Side-chain replacements in an antibody Fv against ribonucleoside-diphosphate reductase

The target is a ribonucleoside-diphosphate reductase from a marine sediment metagenome, possibly a single domain of it.

Target sequence: MASKTVRPKVTTGSTIRKVTGCGKLYVTVNRDNNGRNPIEVLARLGKAGGCTHCQNEALTRAITMGLKYGAPAQEFVDELIGLQCPSPSMWPEAERTLSCPDAIAQALKECMNEDNKV

Starting Fv, with heavy (HC) and light (LC) chains each numbered sequentially: VH: EVQLQESGPGLVKPSETLSLTCTVSGDSVRLYDNNWIRQPPGRALEWMGYINTLGGTAYSLSLRSRITISRDTSKNQYSLRLSSVTAADTAMYYCALRDIQMNAFVYWGQGTTVTVSS VL: DIVLTQSPSSLSASVGDRVTITCRASESLYDGIVNDLHWFQQKPGKAPKLLIYLNSNLFSGVPSRFSGSGSGTDFTLTISSLQPEDFATYYCQQTHGYPWTFGQGTKLEIK

Predicted starting complex, target first:
Amino acid sequence: MASKTVRPKVTTGSTIRKVTGCGKLYVTVNRDNNGRNPIEVLARLGKAGGCTHCQNEALTRAITMGLKYGAPAQEFVDELIGLQCPSPSMWPEAERTLSCPDAIAQALKECMNEDNKV
Amino acid sequence: EVQLQESGPGLVKPSETLSLTCTVSGDSVRLYDNNWIRQPPGRALEWMGYINTLGGTAYSLSLRSRITISRDTSKNQYSLRLSSVTAADTAMYYCALRDIQMNAFVYWGQGTTVTVSS
Amino acid sequence: DIVLTQSPSSLSASVGDRVTITCRASESLYDGIVNDLHWFQQKPGKAPKLLIYLNSNLFSGVPSRFSGSGSGTDFTLTISSLQPEDFATYYCQQTHGYPWTFGQGTKLEIK
Repeated sequence: MASKTVRPKVTTGSTIRKVTGCGKLYVTVNRDNNGRNPIEVLARLGKAGGCTHCQNEALTRAITMGLKYGAPAQEFVDELIGLQCPSPSMWPEAERTLSCPDAIAQALKECMNEDNKV
Repeated sequence: EVQLQESGPGLVKPSETLSLTCTVSGDSVRLYDNNWIRQPPGRALEWMGYINTLGGTAYSLSLRSRITISRDTSKNQYSLRLSSVTAADTAMYYCALRDIQMNAFVYWGQGTTVTVSS
Repeated sequence: DIVLTQSPSSLSASVGDRVTITCRASESLYDGIVNDLHWFQQKPGKAPKLLIYLNSNLFSGVPSRFSGSGSGTDFTLTISSLQPEDFATYYCQQTHGYPWTFGQGTKLEIK
């Protein structure tokens, strides 16, 4: 029976902007009190049509719940990275995103790679 | 305190390759997009390109066929190569670090003048 | 390419004056959350210094007499009370679309 990690009153986090085919997606990854483990992912898409906004919120709420129950953040990256939608953002190649879920995975991965820099 | 210093030859002959190095102290180059920006005499600043936190590059379309930006993280340096130079490439060259959160060039080198002349 | 057109190209003003400089973008810089427009000050022979990022945020250490406003395609840098050290060339710059571009500059001369 897994217990849920309690969100601390004060979190530290990073916001990373990703360009997607539906607009610019702002992904925030907040960490626990010790600043080490991701416990919350938020995504805000600019002026995008209805369902995309809702689906990104639903996805990030699900990721956040899993993180609070102890799922490794890397597992979410592995499940979401490279997912394609009909409207990818391909240019420049260095900033390529294949979907909003792919962009969220990329942002989460980038935040995890920066853990040793705090 | 983050500091940047450009280095390289100040005089380059036409058709040769311009090479510059930016040495960064006070923080890791891996935390920023590492940019090169130039300013021809009496003219506007021109963004040339960057290497991002993951090692991917993006270049101005006008320079794309002639430019390479690379990073040596062990030396905390990044470099510019611009091939086939002409007099039009005479400029002050700046290295600059873009902060991801602010989306802006927050740290700049002092600049180095490169003259392309026979 | 997104073209940034500044107005005026140059101006003279006295210490204590309120100065405004405009920047017009060839397409909207608003992404639904922020405007990707930044302002820089450059003195002769020196690197640019960031003043304002994302249109309206004052960069650390920049005097509060500097402010940015506007949205979409039309942006304004305001210096509320001009000081002698404010003579410089001012640039707007966008990070909304590649290639990132700068305005042509506005030279501010102090009488």

All structures and binding effects here come from computation, not measurement.

The first mutant is HC Q101→Y in CDR-H3, where the glutamine lies against target strand residue T15 and hydrogen-bonds to its backbone. It comes out level with the starting design in the prediction, so Q101 stays. The tyrosine spreads over target S14, T15 and I16 without that bond, and the wider contact may just offset the loss.

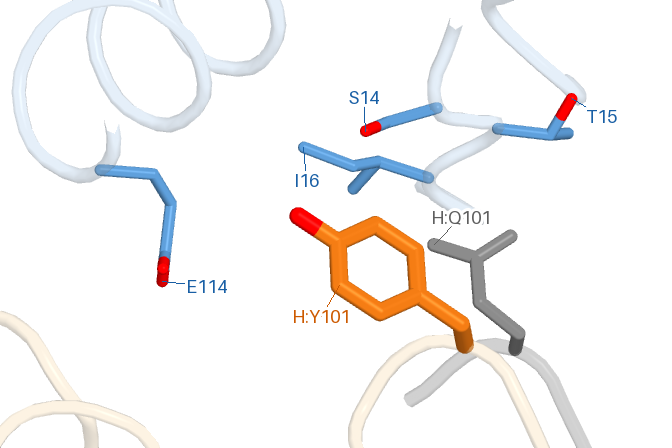
HC Q101→Y beside target S14, T15, I16 and E114, with the old side chain gray, the new one orange and the target blue. Dashes in these pictures mark polar contacts in a single prediction; the discussion ignores those that don't recur across predictions.

In CDR-L1, LC D31→T replaces an aspartate that forms a salt bridge with target R17, rests against K24 and Y26, and hydrogen-bonds to Y26. The prediction hardly moves, and D31 stays. Threonine keeps the K24 and Y26 contacts, hydrogen bond included, but gives up the salt bridge. The pose shifts, and LC H96 loses a hydrogen bond to target K24. A short polar side chain seems sufficient here, even uncharged.

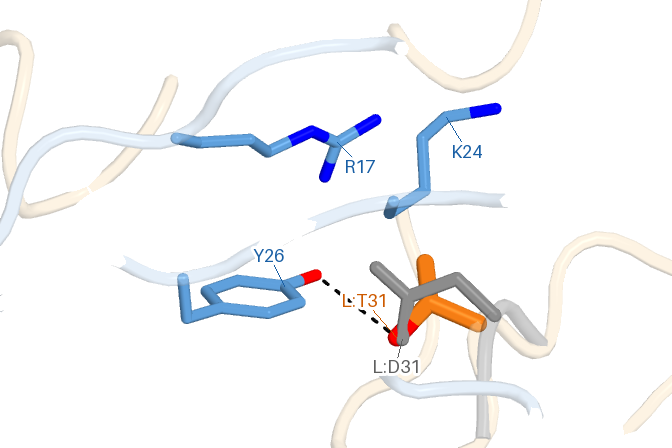
LC D31→T with target R17, K24 and Y26.

LC D31→E lengthens the same aspartate next to target R17, K24 and Y26 while keeping its charge. This mutant comes out behind in the prediction and is dropped. Its placement on the target is too uncertain to read contacts from. Since threonine is tolerated, length may matter more than charge at this position.

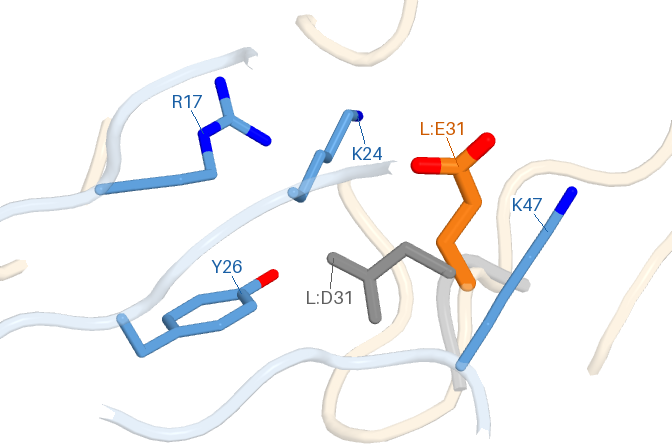
LC D31→E with target R17, K24, Y26 and K47.

HC T57→L changes a CDR-H2 threonine that only grazes A94 in the target's W91–E95 loop. The mutant comes out ahead in the prediction and becomes the running best. The backbone of HC L57 now hydrogen-bonds with target E93 and A94. HC Y50 and HC N52 settle against A94, and LC Y98 gains a hydrogen bond to E95. Lost are the bonds from HC N52 to E95 and from HC Q101 to T15, and the contact of framework HC L61 with W91. The gain may reflect a reseating of the loops, as the contacts show no direct role for the leucine side chain.

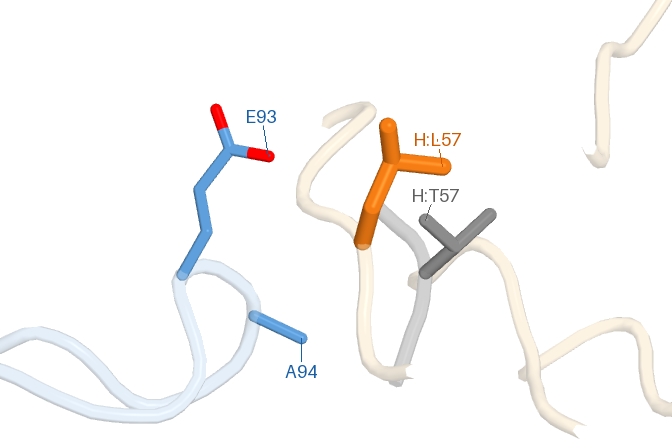
HC T57→L with target E93 and A94.

Next door, HC A58→Y replaces an alanine that sits against target P92. The prediction puts it behind the running best, so A58 stays. The tyrosine reaches both W91 and P92, while LC Y98 loses its hold on W91. Farther off, HC D27, HC L31 and HC T53 gain contacts with target V118, N116 and E110, respectively. The added contacts do not explain the setback, though the ring may crowd a spot better suited to a small residue.

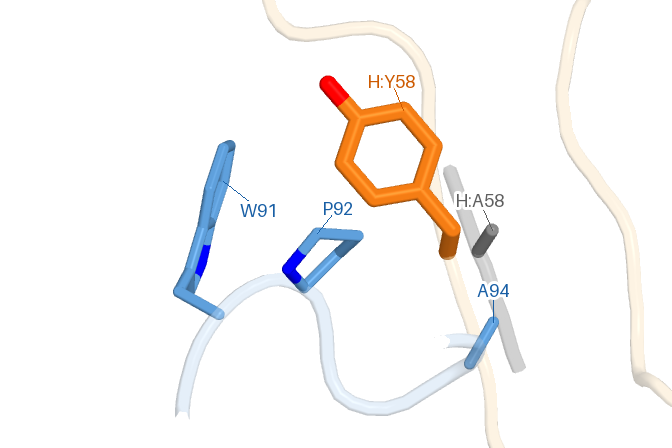
HC A58→Y with target W91, P92 and A94.

One mutant combines HC R30→T in CDR-H1 with HC Y50→E in CDR-H2. The arginine lightly brushes target N113, N116 and V118, while the tyrosine lies against A94 and hydrogen-bonds to E95. The pair comes out far behind in the prediction, and neither is kept. No reliable pose emerges. Trading an aromatic ring for a negative charge near target E95 is a plausible cause, but the two replacements are not tested separately.

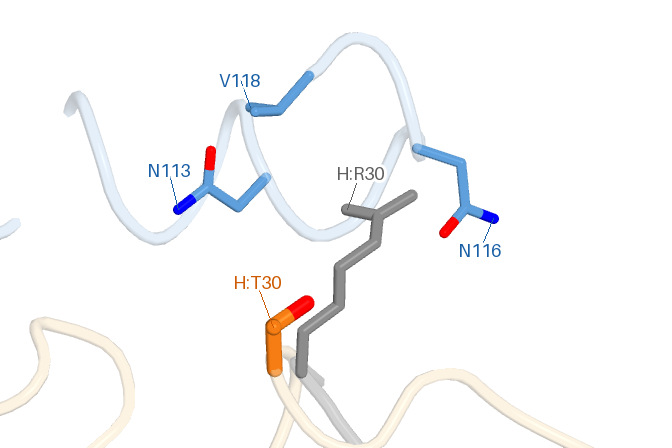
HC R30→T, overlaid on the pose of the running best, with target N113, N116 and V118.

HC L54→Y alters a CDR-H2 leucine resting on K109 and E110 of the target's helix. The result is a draw in the prediction, and L54 stays. Tyrosine contacts E110 and hydrogen-bonds to its backbone but leaves K109, and HC Q101 regains its bond to target T15. There appears to be room for a ring, with gains and losses roughly cancelling.

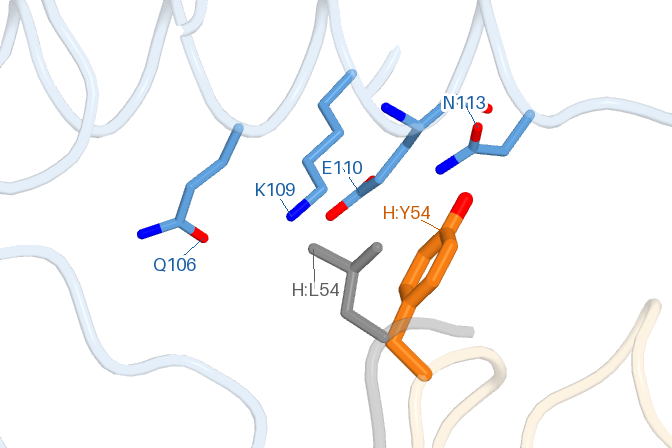
HC L54→Y with target Q106, K109, E110 and N113.

HC N52→S shortens a CDR-H2 asparagine that touches target A94 and hydrogen-bonds to its backbone. In the prediction it comes out ahead, and S52 joins L57 in the running best. Serine still touches A94, without the hydrogen bond, and HC Y50 loses its bond to E95. Elsewhere, HC D27 forms a salt bridge with target K117, HC T53 hydrogen-bonds to E110, and HC L54 reaches Q106. The smaller side chain may let the heavy chain sit better against the helix and the tail beyond it.

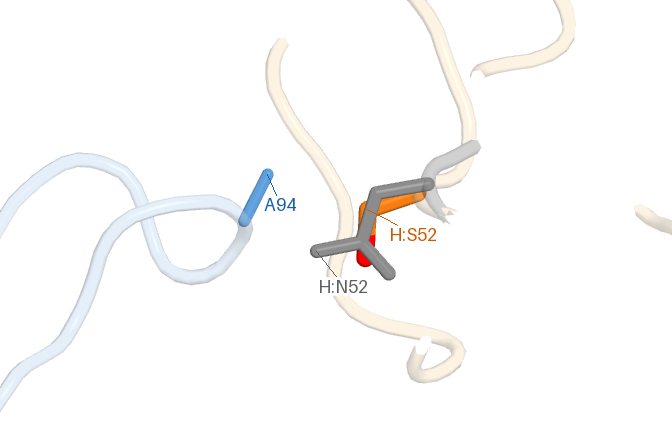
HC N52→S with target A94.

In CDR-H3, HC N103→L replaces an asparagine that scarcely reaches target R17. This mutant comes out ahead of the running best in the prediction and takes its place. Leucine lies against R17, with no other change in contacts. Arginine has a hydrocarbon stretch below its charged tip, which probably suits a nonpolar neighbor better than an amide.

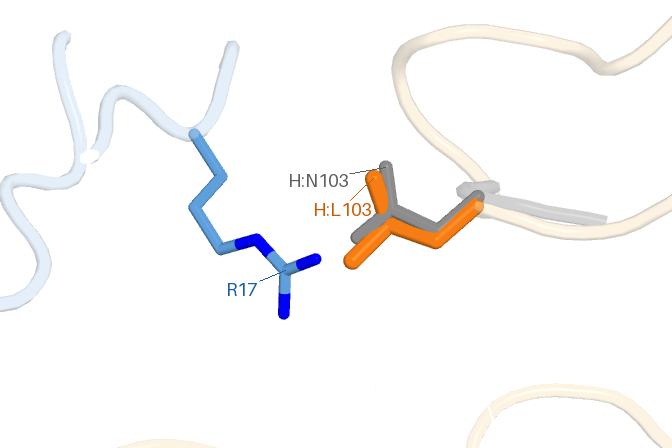
HC N103→L with target R17.

HC R30→S and HC L54→W are made together. At this point the arginine hydrogen-bonds to the backbone of target N113, and the leucine touches Q106, K109 and E110. Together they come out ahead in the prediction, and both enter the running best. Serine has no lasting target contact, whereas tryptophan keeps the leucine's helix contacts and adds a hydrogen bond to E110. HC T53 loses its own bond to E110, HC D27 gains contact and a backbone hydrogen bond with V118, and HC L31 meets N116. The indole may cover the helix better than tyrosine does, or removing the arginine may let CDR-H1 settle. Neither replacement can be credited alone.

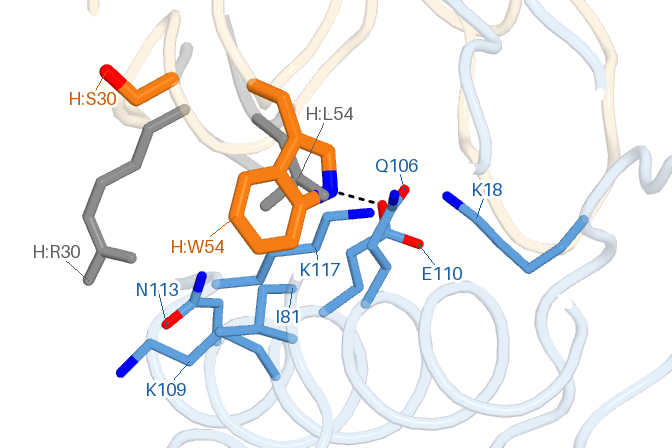
HC L54→W and HC R30→S with target K18, I81, Q106, K109, E110, N113 and K117.

HC L57→P revisits the leucine whose backbone hydrogen-bonds with target E93 and A94. The prediction barely separates it from the running best, which keeps L57. Proline retains the backbone-to-backbone bonding and rests against E93, though a further bond to E93 disappears. HC S52 gains a hydrogen bond to the backbone of A94. Proline has no backbone NH, so the pairing presumably runs through its carbonyl.

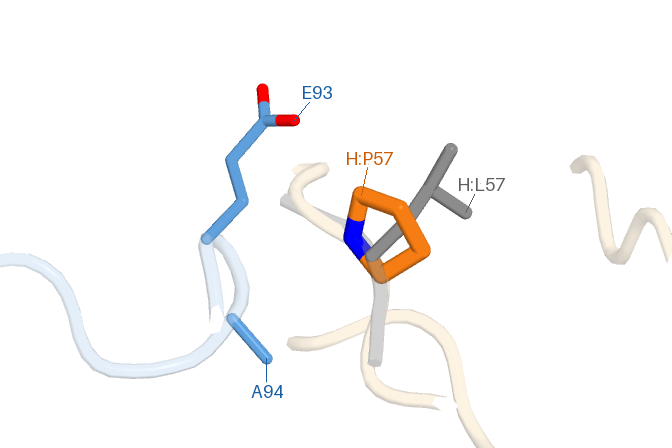
HC L57→P with target E93 and A94.

HC L57→T restores the original residue at this same backbone contact with target E93 and A94. The two come out about even in the prediction, and L57 stays. Threonine now makes the same backbone bonds as leucine and adds a side-chain bond to E93. In this background the pairing evidently does not need leucine, so its earlier advantage seems to depend on the surrounding residues.

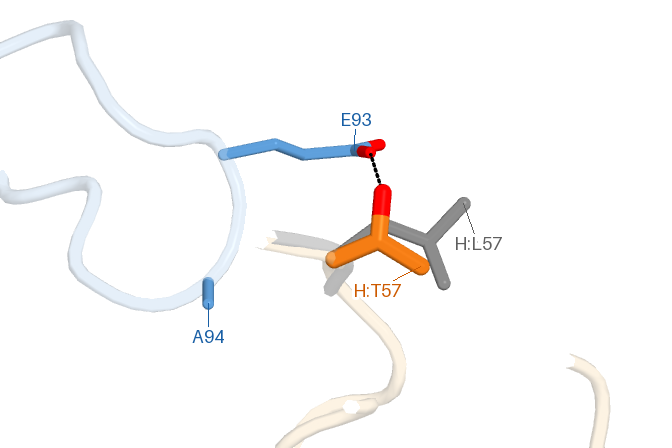
HC L57→T with target E93 and A94.

In CDR-L3, LC Y98→W replaces a tyrosine that lies against target P92 and E95 and hydrogen-bonds to E95. It comes out neither ahead nor behind in the prediction, so Y98 stays. Tryptophan keeps only the P92 contact, while HC Y50 recovers its bond to E95. That handover may explain the tie.

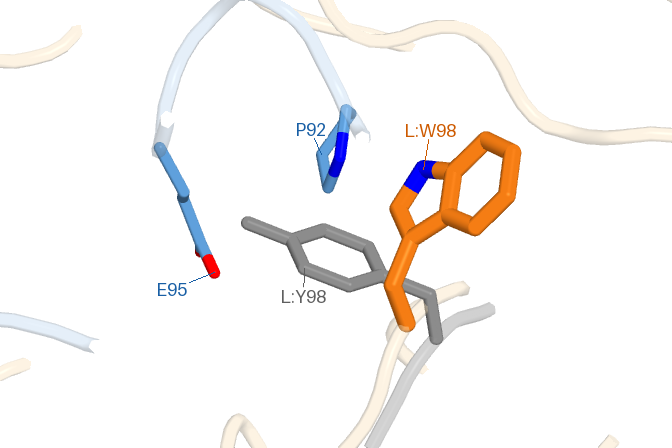
LC Y98→W with target P92 and E95.

LC T95→F changes a CDR-L3 threonine whose backbone hydrogen-bonds to target R17. The predicted standing is essentially unchanged, and T95 stays. Phenylalanine lies against R17, but that hydrogen bond is gone, as is the one from the LC H96 backbone to target K24. The new contact probably only makes up for the lost bonds.

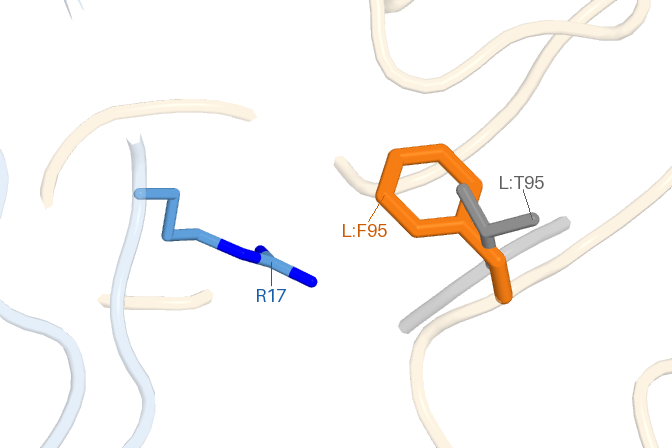
LC T95→F with target R17.

The best design overall carries HC R30→S, N52→S, L54→W, T57→L and N103→L, with the light chain unchanged. It comes out far ahead of the start in the prediction, with a confidently modelled interface.

Final sequence: VH: EVQLQESGPGLVKPSETLSLTCTVSGDSVSLYDNNWIRQPPGRALEWMGYISTWGGLAYSLSLRSRITISRDTSKNQYSLRLSSVTAADTAMYYCALRDIQMLAFVYWGQGTTVTVSS VL: DIVLTQSPSSLSASVGDRVTITCRASESLYDGIVNDLHWFQQKPGKAPKLLIYLNSNLFSGVPSRFSGSGSGTDFTLTISSLQPEDFATYYCQQTHGYPWTFGQGTKLEIK

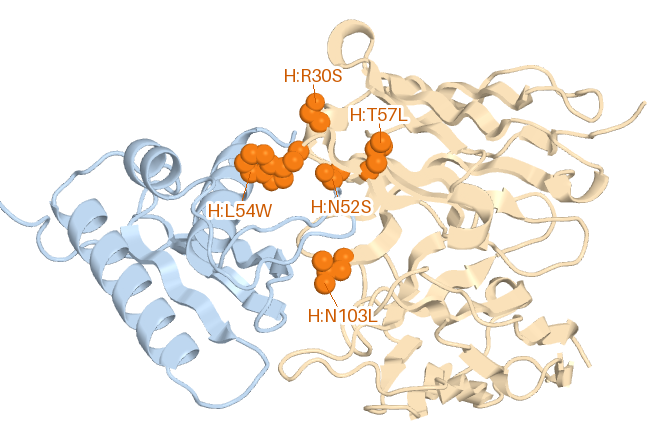
The whole final complex, with the target pale blue, the binder pale orange and the side chains that differ from the start as orange spheres.

Around target R17, K24 and Y26, the predictions favor a short polar residue at LC 31 and leucine at HC 103. LC D36 supplies a further salt bridge to R17, LC I33 and V34 cover Y26, and the backbones of LC T95 and H96 bond to R17 and K24. On the neighboring S14–I16 stretch, glutamine and tyrosine serve about equally at HC 101.

At the target's W91–E95 loop, they favor small residues at HC 52 and 58, with aromatic rings retained at HC 50 and LC 98. HC 57 contributes mainly backbone hydrogen bonds, and in the final background it accepts leucine, proline or threonine. Along the target helix, they favor tryptophan at HC 54 paired with serine at HC 30, while HC D27 and HC L31 hold the target's tail.

The predictions argue against glutamate at LC 31, tyrosine at HC 58, and the combination of HC T30 with HC E50. They also show little reward for a larger ring whose new contacts come at the cost of existing hydrogen bonds.